# Substitutions in a nanobody against a DUF4440 domain-containing protein

The target is a DUF4440 domain-containing protein from Bacillales.

Target sequence: MENESAALKKHLCQLEQMLLKPEIRSSPKEPEKLLADDFFEFGSSGVDEGGLNIRKMTLYDFKIHPLSENAVLPTFRVKDETRRQDTLRSSIWKFCDGRWQMFFHQGTLIKS

Starting nanobody, numbered sequentially along its chain: EVQLVESGGGLVQAGGSLRLSCVASGITLEDSFNAWYRQPPGNERDWVATISDGYIRYADSVKGRFTVSRDNAKNTLYLQMNSLEPEDTATYYCWDQFNDIWGQGTLVTVSS

Predicted starting complex, target first:
């Protein structure tokens, strides 16, 4: 039995995990392949103080929330074992030009 | 050694049918997002169809006439094209999102 929502959840989870990998994050071209041309984010970029180029991060509690036929809001948690921080994450992915592409991303620090 | 190879293109009369194949080697199509794109002569590449396990989408211009499918055991992506129109004339390419690999293309010419 095929489940379109389960397939999309699995796919977007894989793409989000891809963006957390150090080899992807260090390449200027690899992240762009997953981002929309008009991508933007509200992150802790002002807290990205430099100096930590490699981080061990694990994604969990991944859920998707469909907004429309072509737009989905995943929510998940990221455990950053290098910085000993957890964040709640959300993204908006849109289906455009034959592929899911990330339009927006936001992370919120949480204490654990 | 990683490649996608399209075949099945050719000359066909309007109203006819063709089946395109895309054989992958060096990568596995299962659990990936795969797509067909086409580039009409002198124009930009347009999306045709996207498939994953349990997930299928079509461009409006081909809905009801084209069917995308994937045989995971043969590591092969297919595009069944029916009720072909002269506007379907293009070079057809297959694409794998996770590896960002394109095939070389196969030319389809639909004569009136």
């Amino acid at each position: 039995m095929e489940n379109e929502s389960a397939a999309l959840k699995k796919h977007l989870c894989q793409l989000e995990q891809m963006l957390l990998k150090p080899e992807i994050r260090s390449s200027p071209k690899e992240p762009e392949k997953l981002l929309a041309d008009d991508f933007f984010e509200f992150g802790s970029s002002g807290v990205d103080e430099g100096g930590l180029n490699i981080r061990k991060m694990t994604l969990y509690d991944f859920k998707i929330h469909p907004l429309s036929e072509n737009a989905v809001l995943p929510t998940f948690r990221v455990k950053d074992e290098t910085r000993r921080q957890d964040t709640l994450r959300s993204s908006i992915w849109k289906f455009c030009d034959g592929r899911w592409q990330m339009f927006f991303h936001q992370g919120t620090l949480i204490k654990s | 050694e990683v490649q996608l190879v399209e075949s099945g293109g050719g000359l066909v009369q309007a109203g006819g049918s063709l089946r395109l194949s895309c054989v992958a080697s060096g990568i596995t199509l299962e659990d990936s997002f795969n797509a067909w794109y086409r580039q009409p002569p002198g124009n930009e590449r347009d999306w045709v169809a996207t498939i994953s396990d349990g997930y299928i989408r079509y461009a409006d211009s081909v809905k009801g006439r084209f069917t995308v499918s994937r045989d995971n055991a043969k590591n092969t992506l297919y595009l069944q094209m029916n009720s072909l129109e002269p506007e379907d004339t293009a070079t057809y390419y297959c694409w794998d999102q996770f590896n960002d690999i394109w095939g070389q293309g196969t030319l389809v010419t639909v004569s009136s």

None of these binders has been made or assayed, so every structure and binding effect described here is a prediction.

Trial 1. With S52->I in CDR2 and F98->L in CDR3, computed binding goes up. Binder S52 has no lasting contact, whereas isoleucine lays a branched hydrocarbon against H11 on a target helix. At binder position 98, phenylalanine rests against target H11 and L15, while leucine only grazes M18. The new nonpolar contact at 52 is a plausible source of the gain, although the substitutions are not tested separately. Both carry forward in what becomes the current lead.

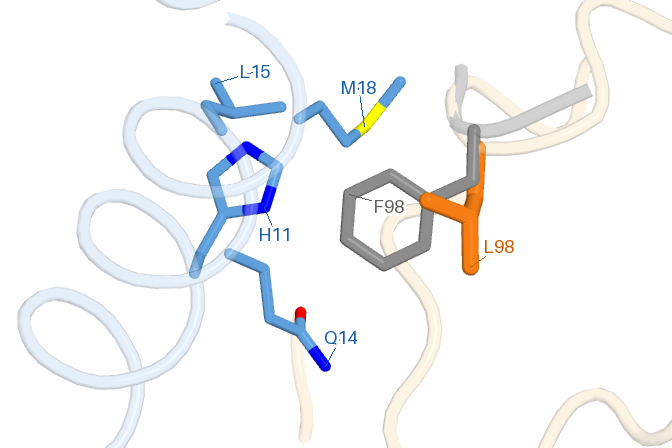
F98->L beside target H11, Q14, L15 and M18, with the old side chain in gray, the new one in orange and target residues in blue. Each close-up shows one of several predicted models, with close polar atoms joined by dashes; some don't hold up in repeat predictions, and the text doesn't count them.

Trial 2. Combining F33->L in CDR1 with G54->M and R57->Y in CDR2 leaves computed binding about the same. Leucine keeps the phenylalanine's contacts with target H11 and R99 and adds W100. Methionine finds no steady partner, and tyrosine lies against target F95 as the arginine does. Similar nonpolar contacts may explain the even result, though opposing effects could also cancel. The current lead stays.

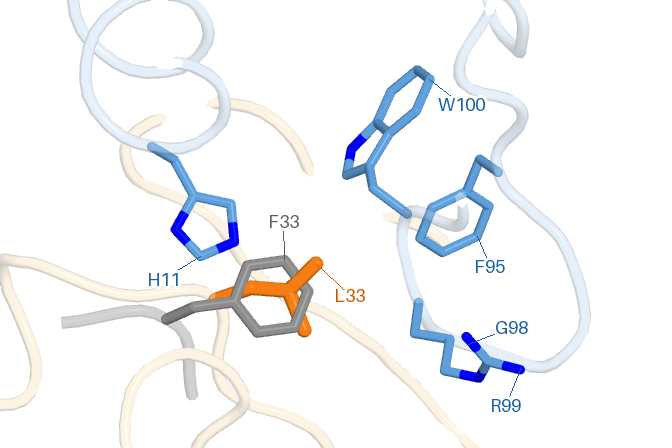
F33->L with target H11, F95, G98, R99 and W100.

Trial 3. Computed binding goes up with L98->Y in CDR3. Where leucine merely brushes target M18, tyrosine lies along H11 and Q14 and hydrogen-bonds to H11. Binder Q97 gives up its own bond to that histidine. A ring bearing a hydroxyl seems to suit this partly polar helix face, offering both a broad surface and a bonding group. Y98 joins the current lead.

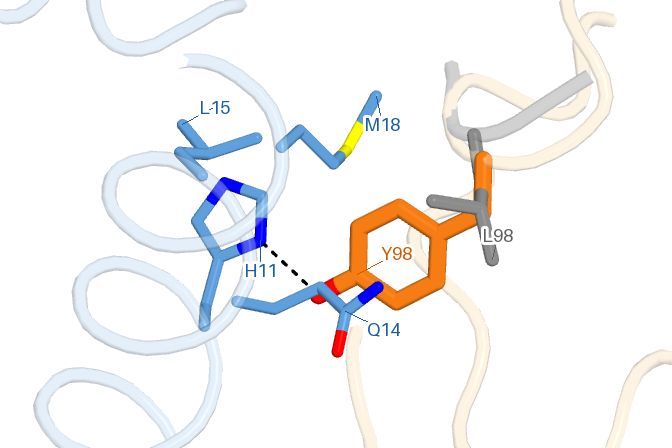
L98->Y with target H11, Q14, L15 and M18.

Trial 4. T28->S in CDR1 makes no appreciable difference to computed binding. Neither threonine nor serine holds a contact with the target, so removing a methyl group here probably has little to disturb. The substitution is not kept.

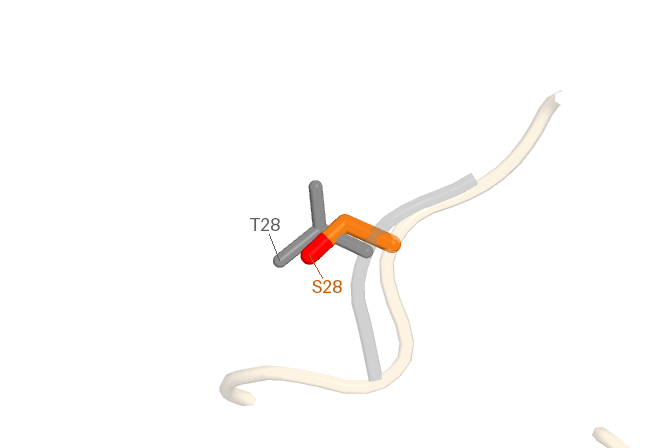
T28->S, with no target residue near enough to be drawn.

Trial 5. When CDR3 receives Y98->P, computed binding goes down. Proline still touches target H11 and Q14, but it cannot make the tyrosine's hydrogen bond to H11. Its ring also restricts the backbone and removes an amide hydrogen, which may interfere with the shape of the loop. The current lead retains tyrosine.

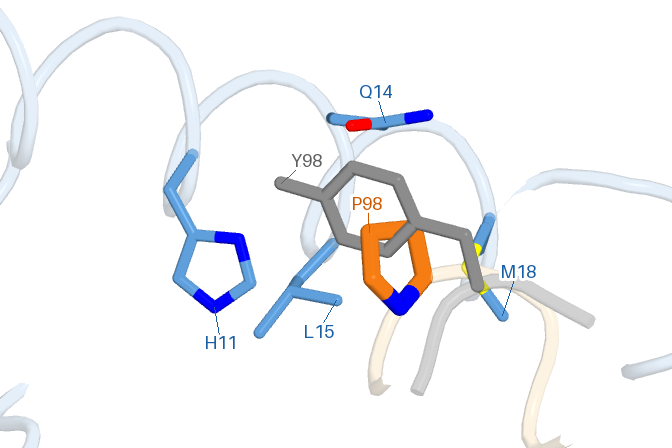
Y98->P with target H11, Q14, L15 and M18.

Trial 6. D31->E in CDR1 together with Q97->S in CDR3 sends computed binding sharply down. Binder D31 forms a salt bridge with target K10, but the longer glutamate only skims Q14. Binder Q97 lightly touches target H11, L15 and L34, and serine reaches only H11. The neighbouring binder Y98 also loses its hold on H11 and Q14, suggesting that the shorter residue at 97 unsettles CDR3. The pair cannot show how the cost divides, and both are dropped.

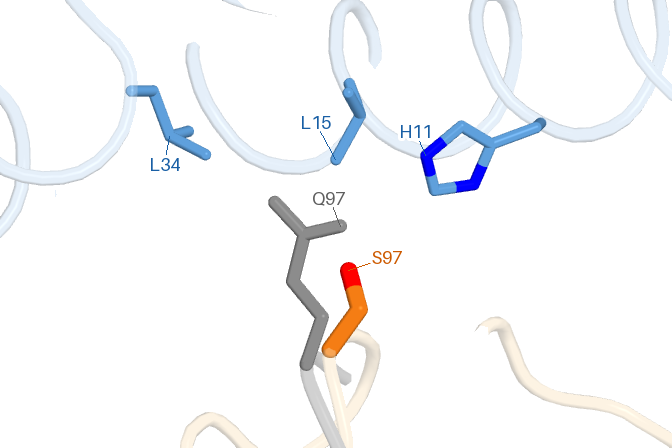
Q97->S with target H11, L15 and L34.

Trial 7. With F33->N in CDR1 and R57->Y in CDR2, computed binding goes down a long way. Asparagine hydrogen-bonds to target H11 but gives up the phenyl ring's packing against H11 and R99. Tyrosine keeps contact with target F95 and both touches and hydrogen-bonds to W100, while the arginine's bonds to N70 and the E69 backbone disappear. Since Y57 is tolerated alongside L33 in trial 2, the loss of hydrophobic bulk at 33 is the likelier cause, although the backgrounds differ. Neither substitution is retained.

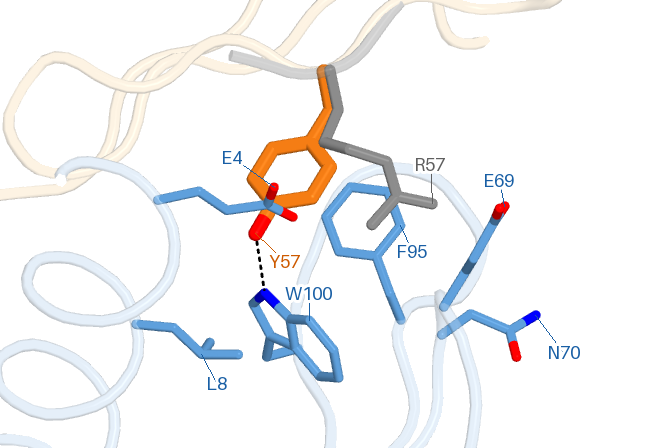
R57->Y with target E4, L8, E69, N70, F95 and W100.

Trial 8. Computed binding goes down on pairing F33->H in CDR1 with Y98->W in CDR3. Histidine preserves the contacts with target H11 and R99 and adds a hydrogen bond to the G98 backbone. Tryptophan leaves target H11, which the tyrosine bonds to, and rests on Q14 and M18. The cost could come from enclosing a more polar ring at 33, from the shifted contact at 98, or from both. The current lead is unchanged.

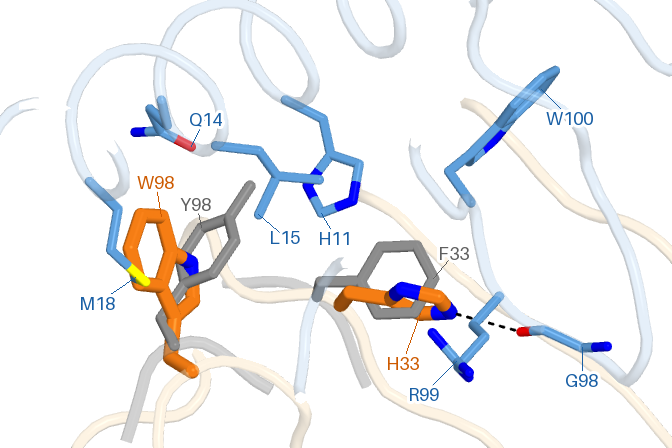
F33->H and Y98->W with target H11, Q14, M18, G98, R99 and W100.

Trial 9. After Y55->R in CDR2, computed binding holds roughly level. Tyrosine sits against the hydrophobic target residues L8 and W100, whereas arginine forms salt bridges with the acidic E4 and E69. Elsewhere, binder F33 gains contact with target F95 and W100, and binder Y98 loses H11. Exposed salt bridges compete with water, and these appear only to offset what is lost. The current lead keeps Y55.

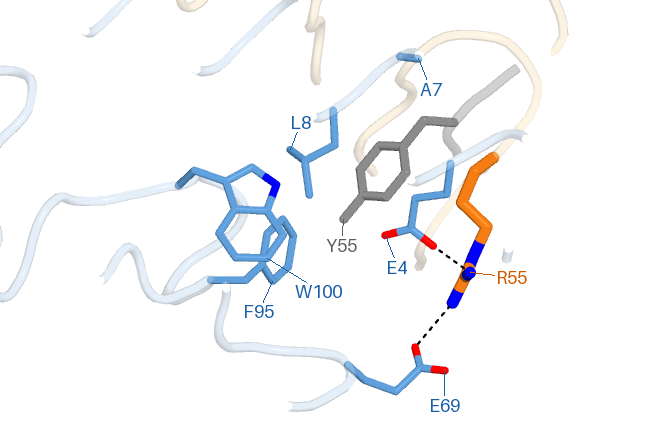
Y55->R with target E4, L8, E69, F95 and W100.

Trial 10. T28->S in CDR1, T50->S in CDR2 and Y98->L in CDR3 are made together, and computed binding goes up. Binder position 28 remains out of contact. Serine at 50 keeps the threonine's hydrogen bond to the backbone of target G98 and now also meets F95, while binder F33 gains F95 and W100. Leucine at 98 retains target Q14 but lets go of H11. T28->S alone is neutral, and tyrosine outperforms leucine in trial 3, so a closer fit around the smaller S50 is the most plausible explanation, though it is never isolated. All three substitutions enter the current lead.

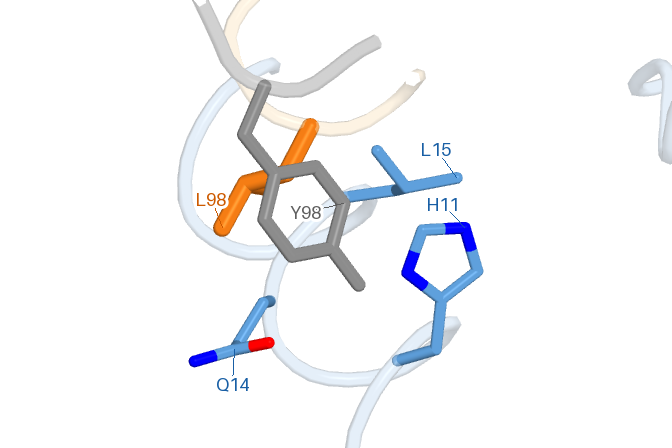
Y98->L with target H11, Q14 and L15.

Trial 11. L98->P in CDR3 drives computed binding steeply down. Leucine touches target Q14, and proline touches both Q14 and H11, so the local contacts do not explain the loss. In CDR2, binder I52 and Y55 both leave target E2. Taken with trial 5, the result suggests that this position needs a backbone conformation or amide hydrogen that proline cannot supply. Leucine stays.

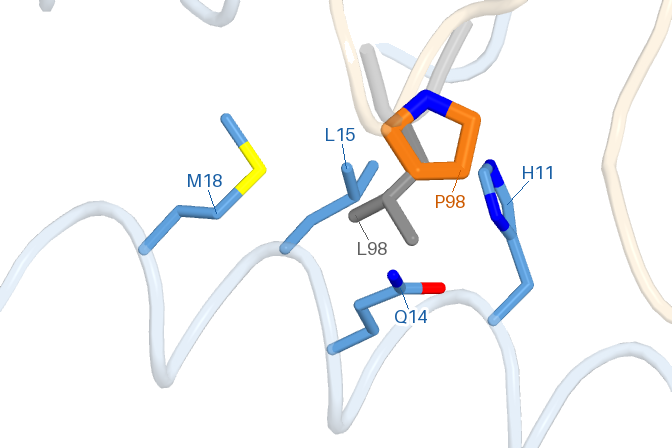
L98->P with target H11, Q14, L15 and M18.

Trial 12. With R57->W in CDR2 and D100->Y in CDR3, computed binding goes down. In the current lead, binder R57 forms a salt bridge with target E2, hydrogen-bonds to N70 and the E69 backbone, and leans on F95. Tryptophan keeps N70 and F95 and adds W100, but loses E2 and E69. Tyrosine at 100 still touches target K33, without the aspartate's salt bridge. Each substitution trades a complementary charge for a neutral ring, and either could account for the decline. Both are set aside.

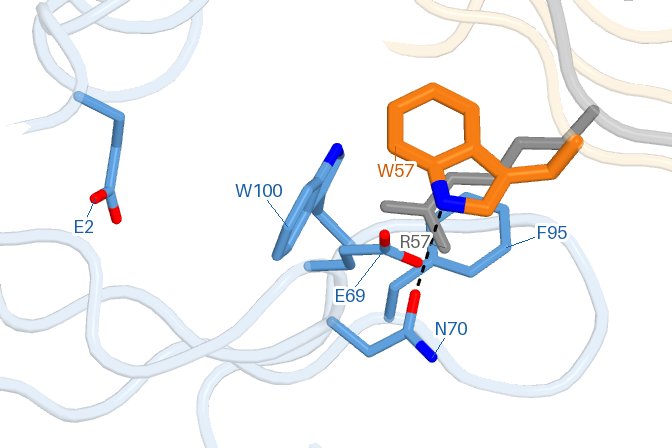
R57->W with target E2, E69, N70, F95 and W100.

Trial 13. Computed binding goes far down with S50->M in CDR2 and W95->Y in CDR3. Methionine maintains contact with target F95 but has no hydroxyl to replace the serine's bond to the G98 backbone. Binder W95 lies against target R99, where a broad indole suits the arginine's long chain and flat charged end, and the smaller tyrosine finds no stable contact. Both losses may matter, and the current lead stands.

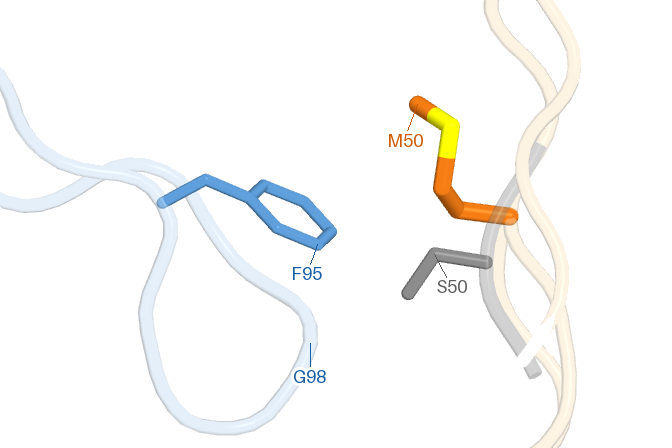
S50->M with target F95 and G98.

Trial 14. On its own, R57->N in CDR2 brings computed binding down. Asparagine still touches target F95, but the salt bridge to E2 and the hydrogen bonds to N70 and the E69 backbone are gone. Binder I52 and Y55 lose E2 as well. Polarity alone seems insufficient here, as arginine has the length and charge to join these separate target loops. R57 is retained.

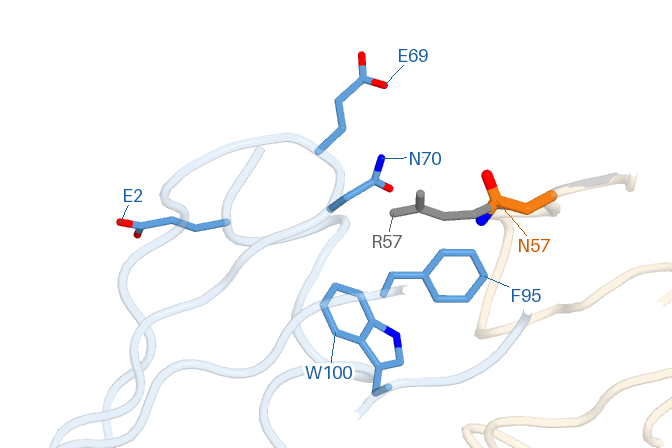
R57->N with target E2, E69, N70, F95 and W100.

Trial 15. Q97->N in CDR3 takes computed binding down by a wide margin. In the current lead, the glutamine touches and hydrogen-bonds to target H11 and also bonds to the backbone of target W100. Asparagine, with the same amide on a chain one carbon shorter, keeps only H11. Binder S50 and I52 shed contacts too. The glutamine's reach from helix to strand probably helps seat the whole nanobody, and it remains in place.

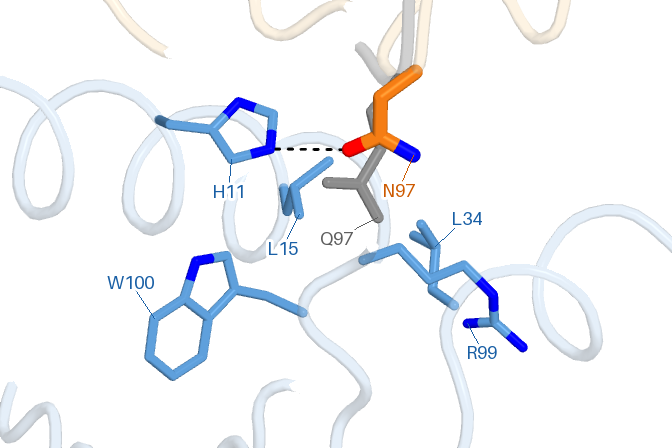
Q97->N with target H11, L15, L34, R99 and W100.

Trial 16. D31->R in CDR1 leaves computed binding essentially unchanged. The aspartate's salt bridge with target K10 is lost, and arginine makes no persistent contact. That a charge reversal costs so little implies that this pairing contributes little, perhaps because it is exposed to water. It also points to Q97->S as the more likely source of the drop in trial 6. The current lead keeps D31.

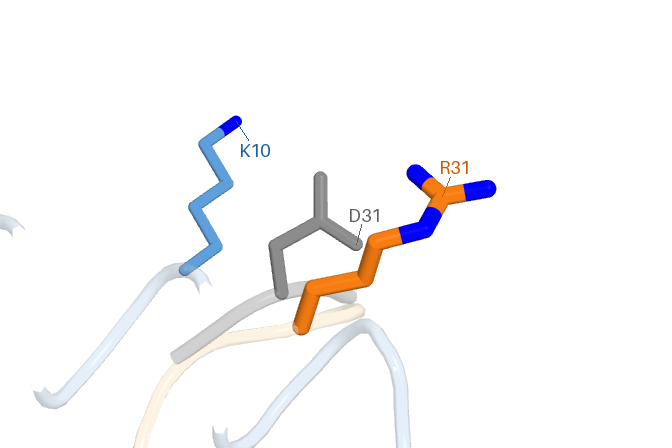
D31->R with target K10.

Trial 17. S50->F in CDR2 combined with W95->D in CDR3 pushes computed binding a long way down. The modelled complex no longer has a reliable arrangement, so new contacts cannot be assigned. A bulky ring replaces the serine that fits against target F95 and G98, and a small acid replaces the tryptophan that covers target R99. Crowding at 50 and lost surface at 95 are reasonable guesses at the cause. Neither substitution carries forward.

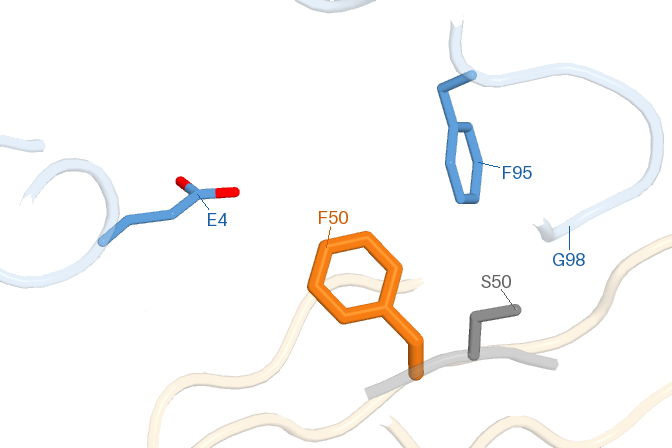
S50->F with target E4, F95 and G98.

Trial 18. With S50->L alone in CDR2, computed binding goes down heavily. Leucine touches target F95, as serine does, but cannot hydrogen-bond to the G98 backbone. Binder F33 also loses target F95 and W100, and the framework residue W47 loses target D97. The larger side chain apparently holds this part of the target away from its other partners, which also fits the results with methionine and phenylalanine. S50 stays.

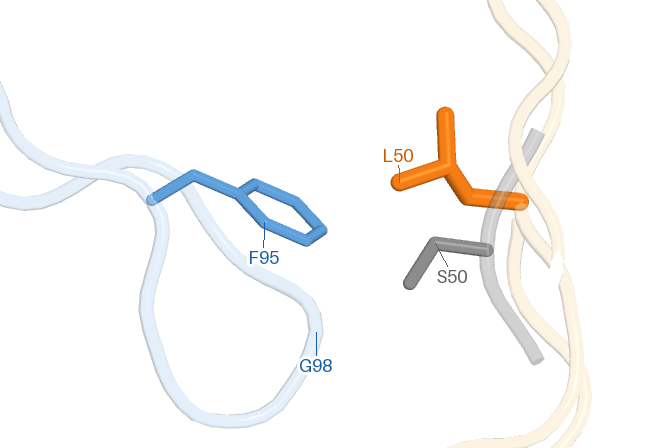
S50->L with target F95 and G98.

The best design overall comes from trial 10 and differs from the start by T28->S, T50->S, S52->I and F98->L. Its computed binding is far above that of the starting nanobody, and its interface is predicted with confidence.

Final sequence: EVQLVESGGGLVQAGGSLRLSCVASGISLEDSFNAWYRQPPGNERDWVASIIDGYIRYADSVKGRFTVSRDNAKNTLYLQMNSLEPEDTATYYCWDQLNDIWGQGTLVTVSS

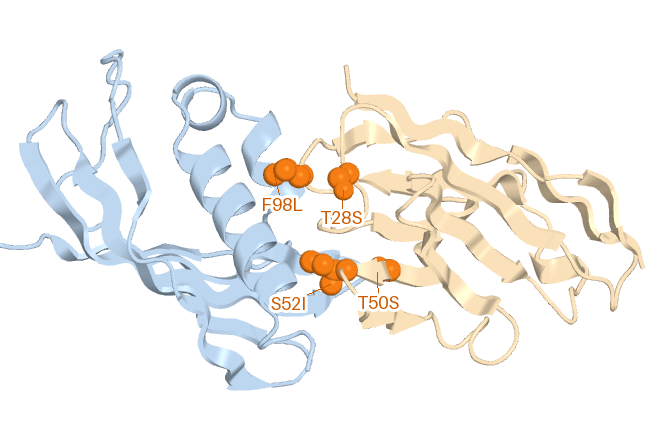
The whole final complex, with the target in pale blue, the binder in pale orange and side chains that differ from the start as orange spheres.

The predictions favor a binder that covers both the target helix around H11 and the strands and turn from F95 to W100. Binder position 97 does best with glutamine, long enough to link target H11 to the W100 backbone. Position 50 calls for a small hydroxyl side chain that bonds to the target G98 backbone, with serine in the best design. Position 57 favors arginine, which reaches target E2, E69, N70 and F95.

Hydrophobic binder residues surround these polar links: phenylalanine or perhaps leucine at 33, isoleucine at 52 against the helix, and tryptophan at 95 over target R99. Their individual contributions are less certain, because they change only in combinations, as does binder D100, which pairs with target K33. Binder position 98 accepts leucine or tyrosine, with tyrosine ahead in the one direct comparison. Framework residues Y37 and W47 hold the target turn around D97 but are never varied, and binder positions 28, 31 and 55 each tolerate a substitution.

The predictions argue against bulk at binder position 50, a shorter side chain at 97, proline at 98 and a short neutral residue at 57. More tentatively, they also disfavor polar residues at 33 and smaller ones at 95.